The target was AcpXL, an acyl carrier protein from Pseudomonadota.

Target sequence: MSTTFDKVAKIIADTSEIDIDTITPESHTIDDLGIDSLDFLDIVFAIDKEFGIKVPLEKWTQEVNDGKASTDDYFVMKNLCAKIDALVAAKTA

The binding site was largely helical, with hydrophobic side chains lying among polar and acidic ones. The binder was a nanobody.

Starting sequence: QLQLVESGGGLVQAGGSMRLSCAASRNIEAYVMGWHRQAPGKQRELVAKIVSGFIVYADSVKGRFTISRDNTKNTVYLQMNSLKVEDTAVYYCAAGRGFFSFHYWGQGTQVTVSS

This is the structural model for those sequences.
Amino acid sequence: MSTTFDKVAKIIADTSEIDIDTITPESHTIDDLGIDSLDFLDIVFAIDKEFGIKVPLEKWTQEVNDGKASTDDYFVMKNLCAKIDALVAAKTA
Amino acid sequence: QLQLVESGGGLVQAGGSMRLSCAASRNIEAYVMGWHRQAPGKQRELVAKIVSGFIVYADSVKGRFTISRDNTKNTVYLQMNSLKVEDTAVYYCAAGRGFFSFHYWGQGTQVTVSS
Repeated sequence: MSTTFDKVAKIIADTSEIDIDTITPESHTIDDLGIDSLDFLDIVFAIDKEFGIKVPLEKWTQEVNDGKASTDDYFVMKNLCAKIDALVAAKTA
Repeated sequence: QLQLVESGGGLVQAGGSMRLSCAASRNIEAYVMGWHRQAPGKQRELVAKIVSGFIVYADSVKGRFTISRDNTKNTVYLQMNSLKVEDTAVYYCAAGRGFFSFHYWGQGTQVTVSS
């Protein structure tokens, strides 16, 4: 049985050649894991595919750039997974 | 080592248009490219960024500015339409390999919008 965390960690490890055992709920997917921007986009696309959702990356990025949110709010593993779960729940509502 | 050189700035009347160019010294395909601006007495702020086909704009310029790139010319553009006095700033081209970090910066080009 895979949790959202397990699925996302596997996507990250597969895309970025990061050791899956180093990924924790507190890991920053951008800052702590050294993921370049092209790999990051591939990870988001793989998340969309895995969960059948559309991550609103444009909106999240704009909010960070405008100072309305931090990268932590969206891209620390535990927060990212919570956002994914909310998106999955919303598509079935 | 990546070098960035901006051009195209100047004086323009409110409501007018202007196009900025940023020439890079090498291939930019793998970089996040962005335009930032800094108005007098304010912090530098992101205006637009582009990586691959993904583009983000600041709310204040959305619908008025368009970022684009030509990888064959190693050049990034910012088309600015419907310019306002508050768009007056030094505009900087920037590049980075991480999604939220820019490590290479141009010298800046002044854009002045007069009413």

Residues are numbered sequentially along each chain, without an antibody numbering scheme. All structures and binding effects described here were computed, and none was measured.

At the start, the binder's CDR2 residues V51, F54 and V56 together covered target L41, L57, E58, T61 and Q62. In CDR3, the R97 backbone hydrogen-bonded to target S37, while F99 and F100 lay against mostly hydrophobic surface. Each variant was made from, and compared with, the best design so far, called the parent.

F99L in CDR3 was predicted to weaken binding. The phenylalanine had contacted target S37, F40, L41, L57 and T61, and the leucine variant could not be placed reliably. In this parent, the smaller side chain may have covered too little of that surface.

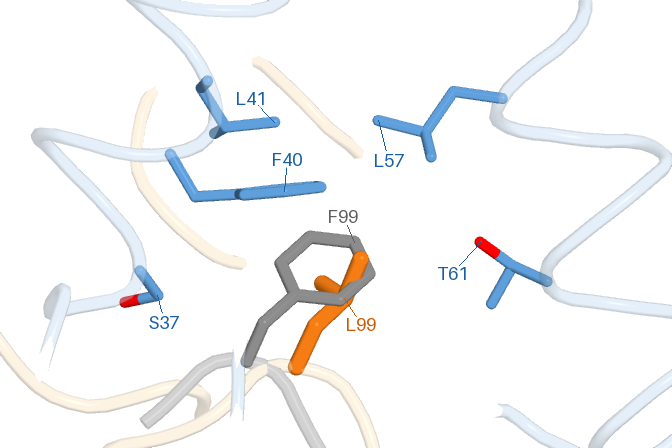
F99L is shown by target S37, F40, L41, L57 and T61, with the old side chain gray, the new one orange and target residues blue. Each close-up shows one of several predicted models, with close polar atoms joined by dashes; the description keeps to bonds found in a majority of the models.

With F54K in CDR2, predicted affinity fell sharply. The ring had rested against target L41, L57 and E58, and no dependable pose emerged with lysine. Although lysine could in principle pair with the glutamate, a charge beside the leucines was probably a poor exchange for an aromatic face.

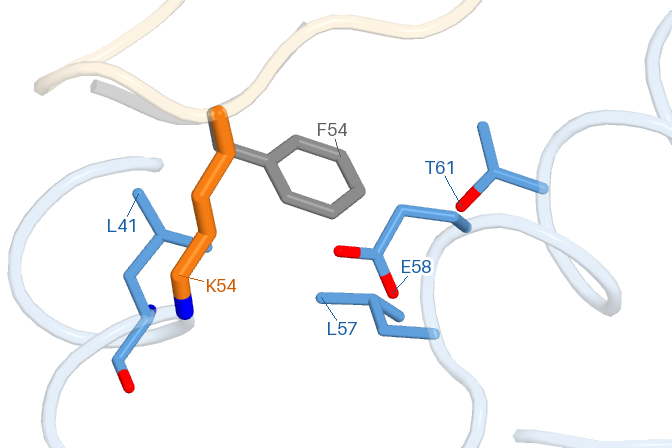
F54K is overlaid on the parent's pose, by target L41, L57, E58 and T61.

S52D+F54H was predicted to impair binding severely. Binder S52 had only grazed target L38 and L41, and the variant's placement was uncertain. Aspartate may have been repelled by this acidic site, or histidine may have been too polar for the target leucines beneath F54.

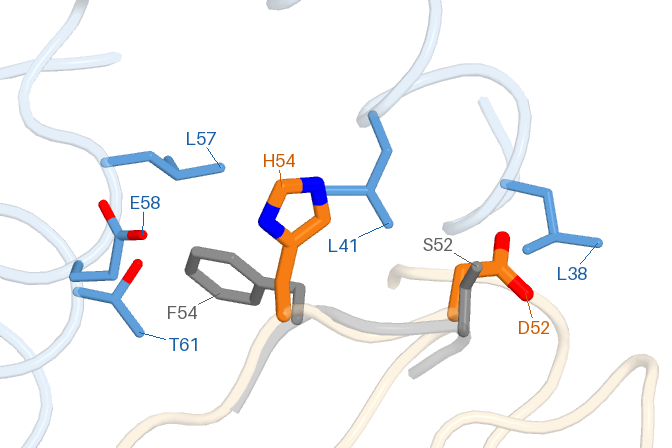
S52D+F54H is overlaid on the parent's pose, by target L38, L41, L57, E58 and T61.

Predicted affinity rose with S52R. Where serine had hardly reached the surface, arginine lay along target L38 and formed a salt bridge with target D42. Its long hydrocarbon stem and positive tip seemed to suit a leucine next to an acid. This variant became the parent.

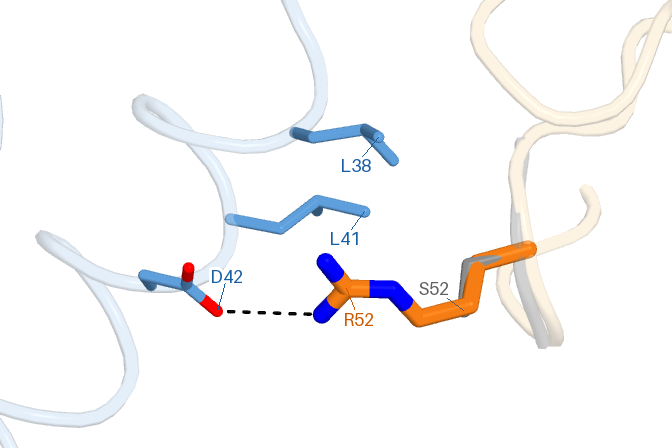
S52R is shown with target L38, L41 and D42.

F100V in CDR3 was predicted to weaken binding greatly. Phenylalanine had spanned target I30, T61, V64, T71 and F75. The valine variant had no trustworthy pose, but such a short side chain probably could not reach across that patch.

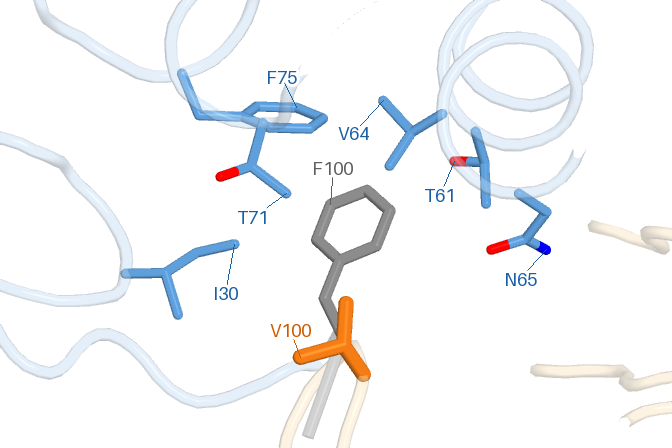
F100V is shown among target I30, T61, V64, N65, T71 and F75.

For F100H, predicted affinity also fell steeply, and the binding geometry was unresolved. Histidine kept a flat ring but was smaller and more polar, suggesting that the patch around target I30, V64 and F75 needed hydrophobic bulk as well.

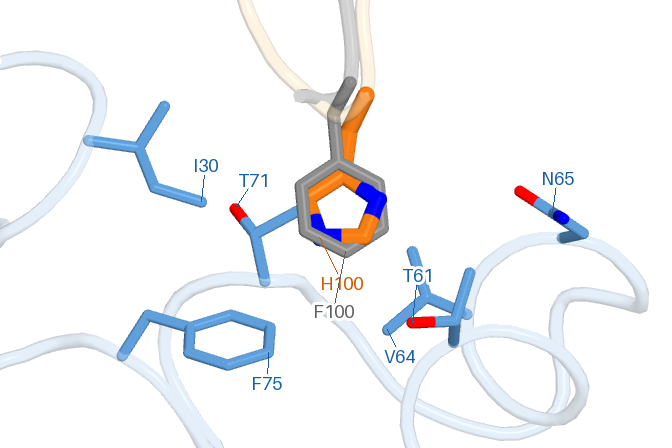
F100H is shown among target I30, T61, V64, N65, T71 and F75.

F54W was predicted to impair binding. Tryptophan kept the contacts with target L41, L57 and E58 and added T61. However, binder F99 lost its own contact with that threonine, and binder D59 lost a salt bridge to target K68. The larger ring may have gained surface by shifting the rest of the interface.

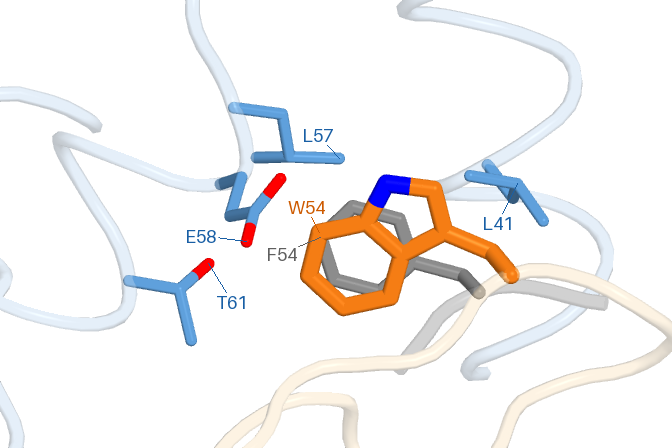
F54W is shown against target L41, L57, E58 and T61.

With R52K+V56Q, predicted affinity fell, and the complex could not be modelled with confidence. Lysine kept the charge but may have fitted target L38 and D42 less well. Glutamine put a longer, polar group where valine had met target T61 and Q62. Either replacement could have been responsible.

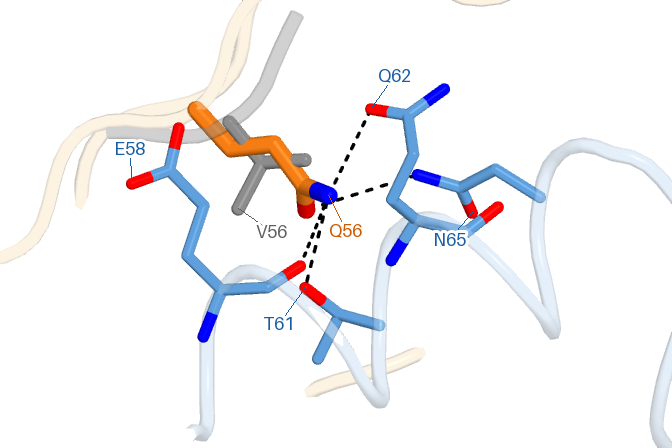
V56Q is shown with target E58, T61, Q62 and N65.

F99L, now made in the parent carrying R52, was predicted to strengthen binding and was kept. Of the ring's contacts with target S37, F40, L57 and T61, leucine retained only F40. Binder K49 gained a hydrogen bond to target N65, while binder D59 lost its bridge to target K68. These contacts did not readily explain the gain, but the reversal showed that a replacement's effect can depend on the surrounding sequence.

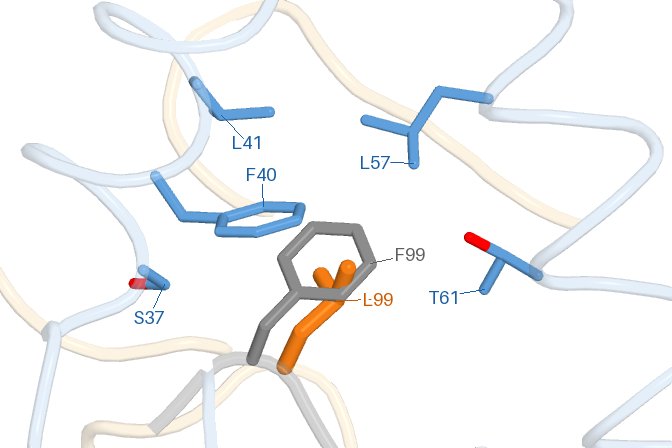
F99L is shown with target S37, F40, L41, L57 and T61.

G98Q in CDR3 was predicted to improve binding. Glycine had only brushed target S37, whereas glutamine reached target I30 in a loop. Adding a side chain apparently put more of that surface to use, and Q98 was carried forward.

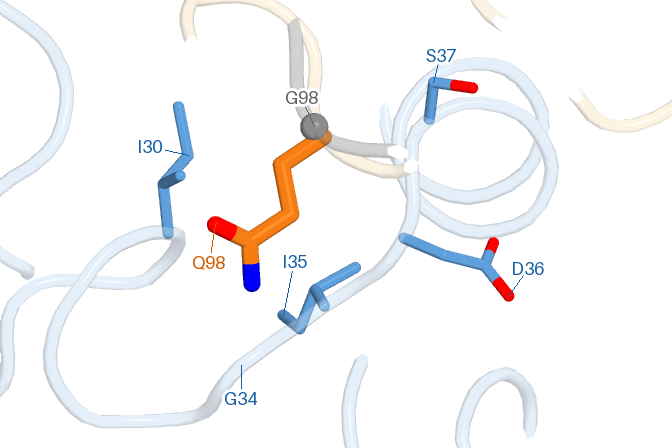
G98Q is shown beside target I30, G34, I35, D36 and S37.

Q98R left predicted affinity about the same. Arginine kept the contact with target I30 and extended to G34, but formed no salt bridge despite the acids nearby. The parent retained glutamine.

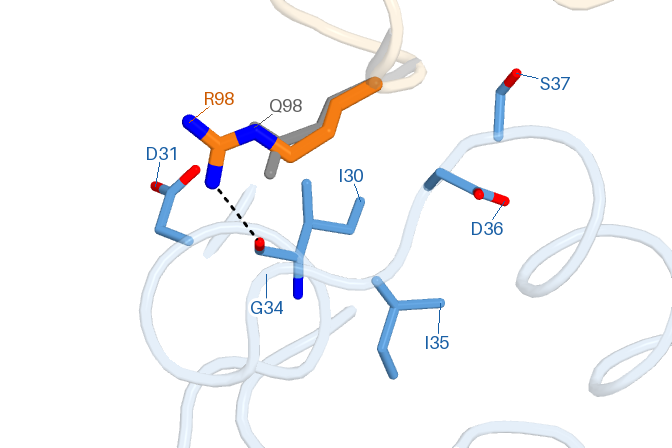
Q98R is shown beside target I30, D31, G34, I35, D36 and S37.

A30G in CDR1 made little difference to predicted binding and was not kept. Both residues only skimmed target S37 and L38, so the methyl group had probably contributed little.

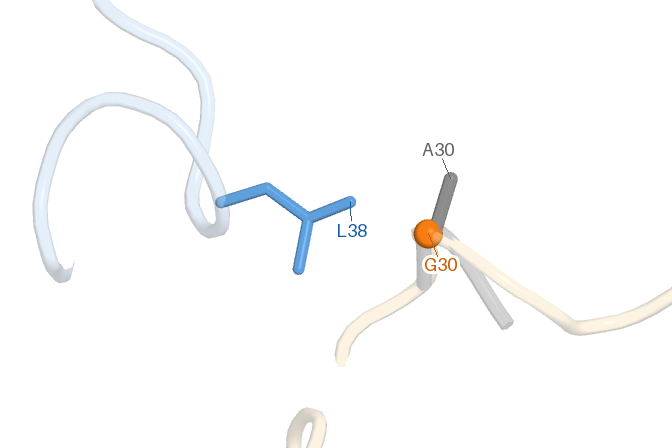
A30G is shown near target L38.

I55Y+F100I was predicted to weaken binding. Binder position 55 stayed at the fringe of target E58, while isoleucine at 100 held target I30, T71 and F75 but lost T61 and V64. Binder K49 also lost its hydrogen bond to target N65. New contacts from binder Q98 to the target I30 backbone and from binder L99 to target L57 evidently did not compensate. Losing the ring was the likelier cause, although it was not tested alone here.

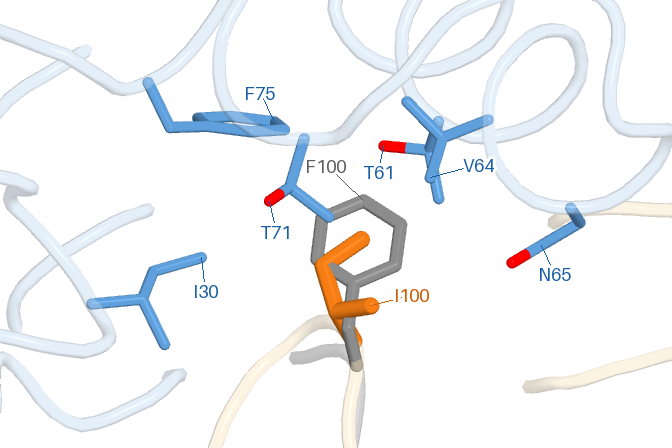
F100I is shown among target I30, T61, V64, N65, T71 and F75.

With E29I in CDR1, predicted affinity was essentially unchanged, and the parent stayed. Neither side chain did more than graze target L38. A salt bridge appeared between binder R97 and target D36, without evident benefit.

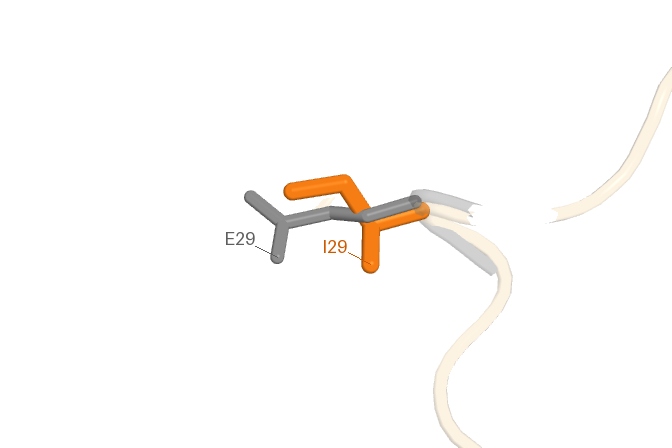
E29I is shown, with no target residue close enough to draw.

Predicted affinity fell sharply with F54P+Q98L, and no reliable pose was found. Proline removed the ring that had covered target L41, L57, E58 and T61, and may have distorted CDR2. Leucine replaced the glutamine beside target I30, and its share of the effect could not be separated.

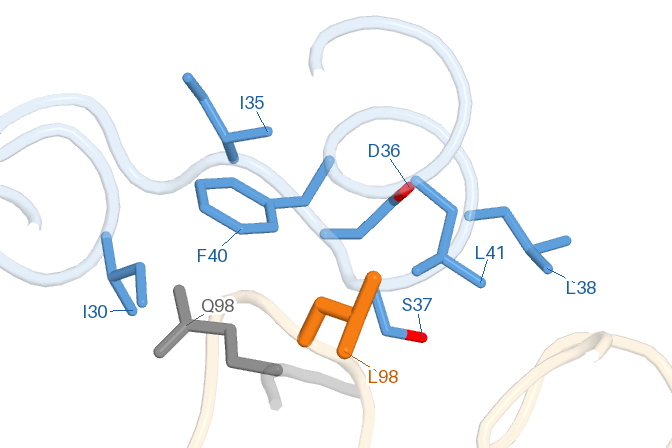
Q98L is overlaid on the parent's pose, by target I30, I35, D36, S37, L38, F40 and L41.

I55F+Y57V had no clear effect on predicted binding and was set aside. Before and after, these CDR2 positions made only glancing contact with target E58 and Q62, respectively, which probably explained their tolerance of changes in size.

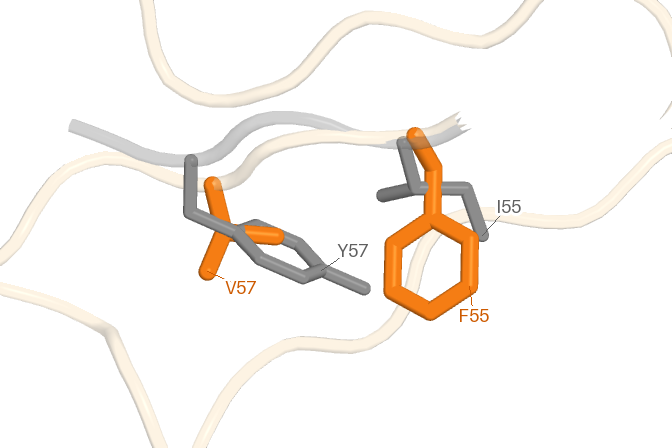
I55F+Y57V is shown, with no target residue close enough to draw.

V32D+H103D was predicted to strengthen binding, and both replacements entered the parent. In CDR1, aspartate 32 turned a marginal contact with target S37 into a hydrogen bond, while CDR3 position 103 had no lasting contact in either form. Binder L99 gained a backbone hydrogen bond to target S37 and contact with F75, and binder K62 formed a salt bridge with target E58. In exchange, binder K49, R52 and F54 lost contacts with target N65, L41 and T61, respectively. D32 had the more visible role, but neither replacement was tried alone.

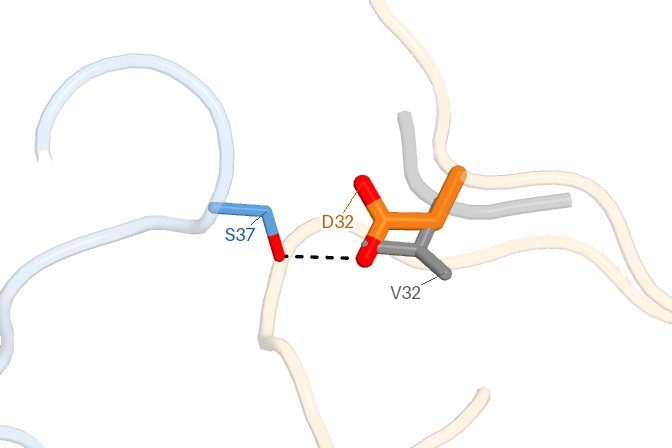
V32D is shown with target S37.

V56T in CDR2 was predicted to impair binding severely. Valine had nestled against target T61 and Q62, and the similarly sized threonine kept the Q62 contact while hydrogen-bonding to T61. Binder F54 and L99 even gained contacts with target T61 and F40, respectively. The contacts did not explain so large a loss, though burying a hydroxyl may have cost more than its bond returned.

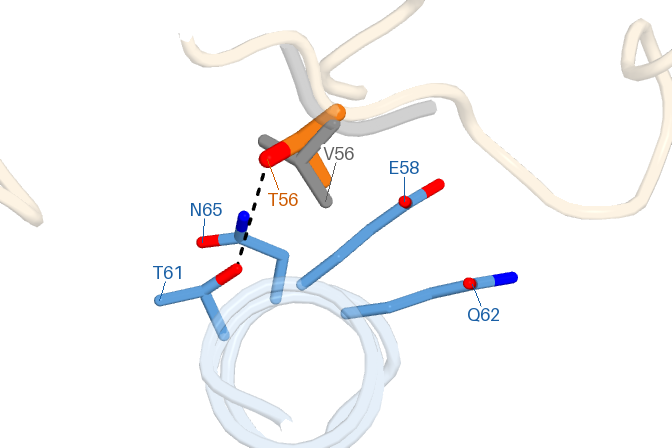
V56T is shown with target E58, T61, Q62 and N65.

With R97Y, predicted affinity fell steeply, and the variant's position on the target was uncertain. Arginine had bonded to target S37 through its backbone, which tyrosine could in principle also do. The side chain may therefore have mattered for the shape of CDR3 or for its charge near an acidic surface.

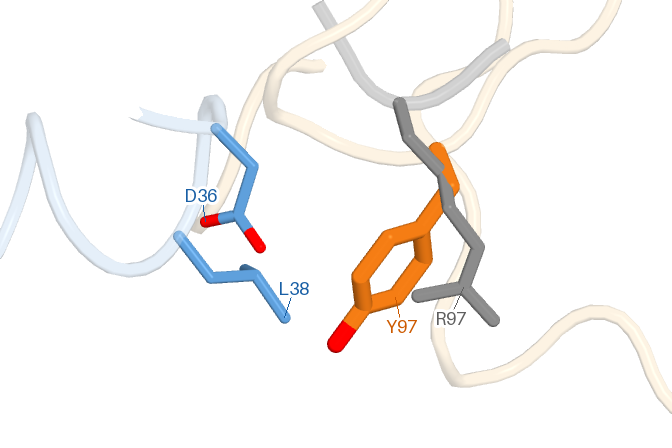
R97Y is overlaid on the parent's pose, by target D36 and L38.

The best design overall carried V32D+S52R+G98Q+F99L+H103D. Its predicted affinity was far above that of the start, and its interface was modelled with confidence.

Final sequence: QLQLVESGGGLVQAGGSMRLSCAASRNIEAYDMGWHRQAPGKQRELVAKIVRGFIVYADSVKGRFTISRDNTKNTVYLQMNSLKVEDTAVYYCAAGRQLFSFDYWGQGTQVTVSS

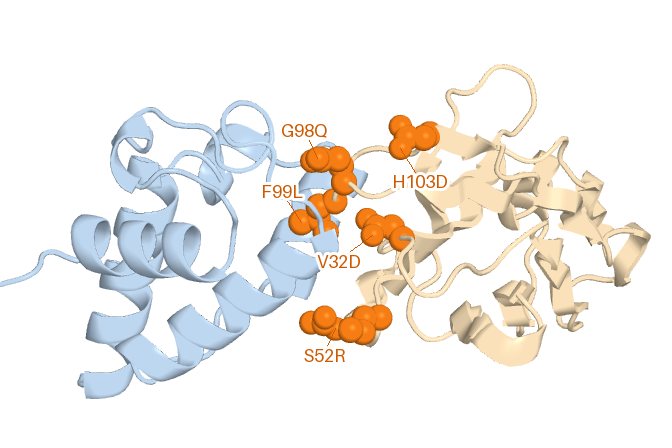
The final complex is shown with the target pale blue, the binder pale orange and the side chains that differ from the start as orange spheres.

Against this target, the predictions favored a hydrophobic center built from binder F54 over target L41 and L57, binder V56 against target T61 and Q62, and binder F100 across target I30, V64 and F75. Leucine was preferred at binder position 99 only once R52 was present.

Around that center, they favored arginine at 52 to reach target L38 and D42, a long side chain such as glutamine or arginine at 98 beside target I30, and retention of R97, whose backbone held target S37. Aspartates at 32 and 103 were favored as a pair, with only the former bonding to the target. Peripheral binder positions 29, 30, 55 and 57 offered little in the variants tried. The predictions argued against smaller or more polar residues at 100, charge or extra bulk at 54, polar groups at 56 and tyrosine at 97.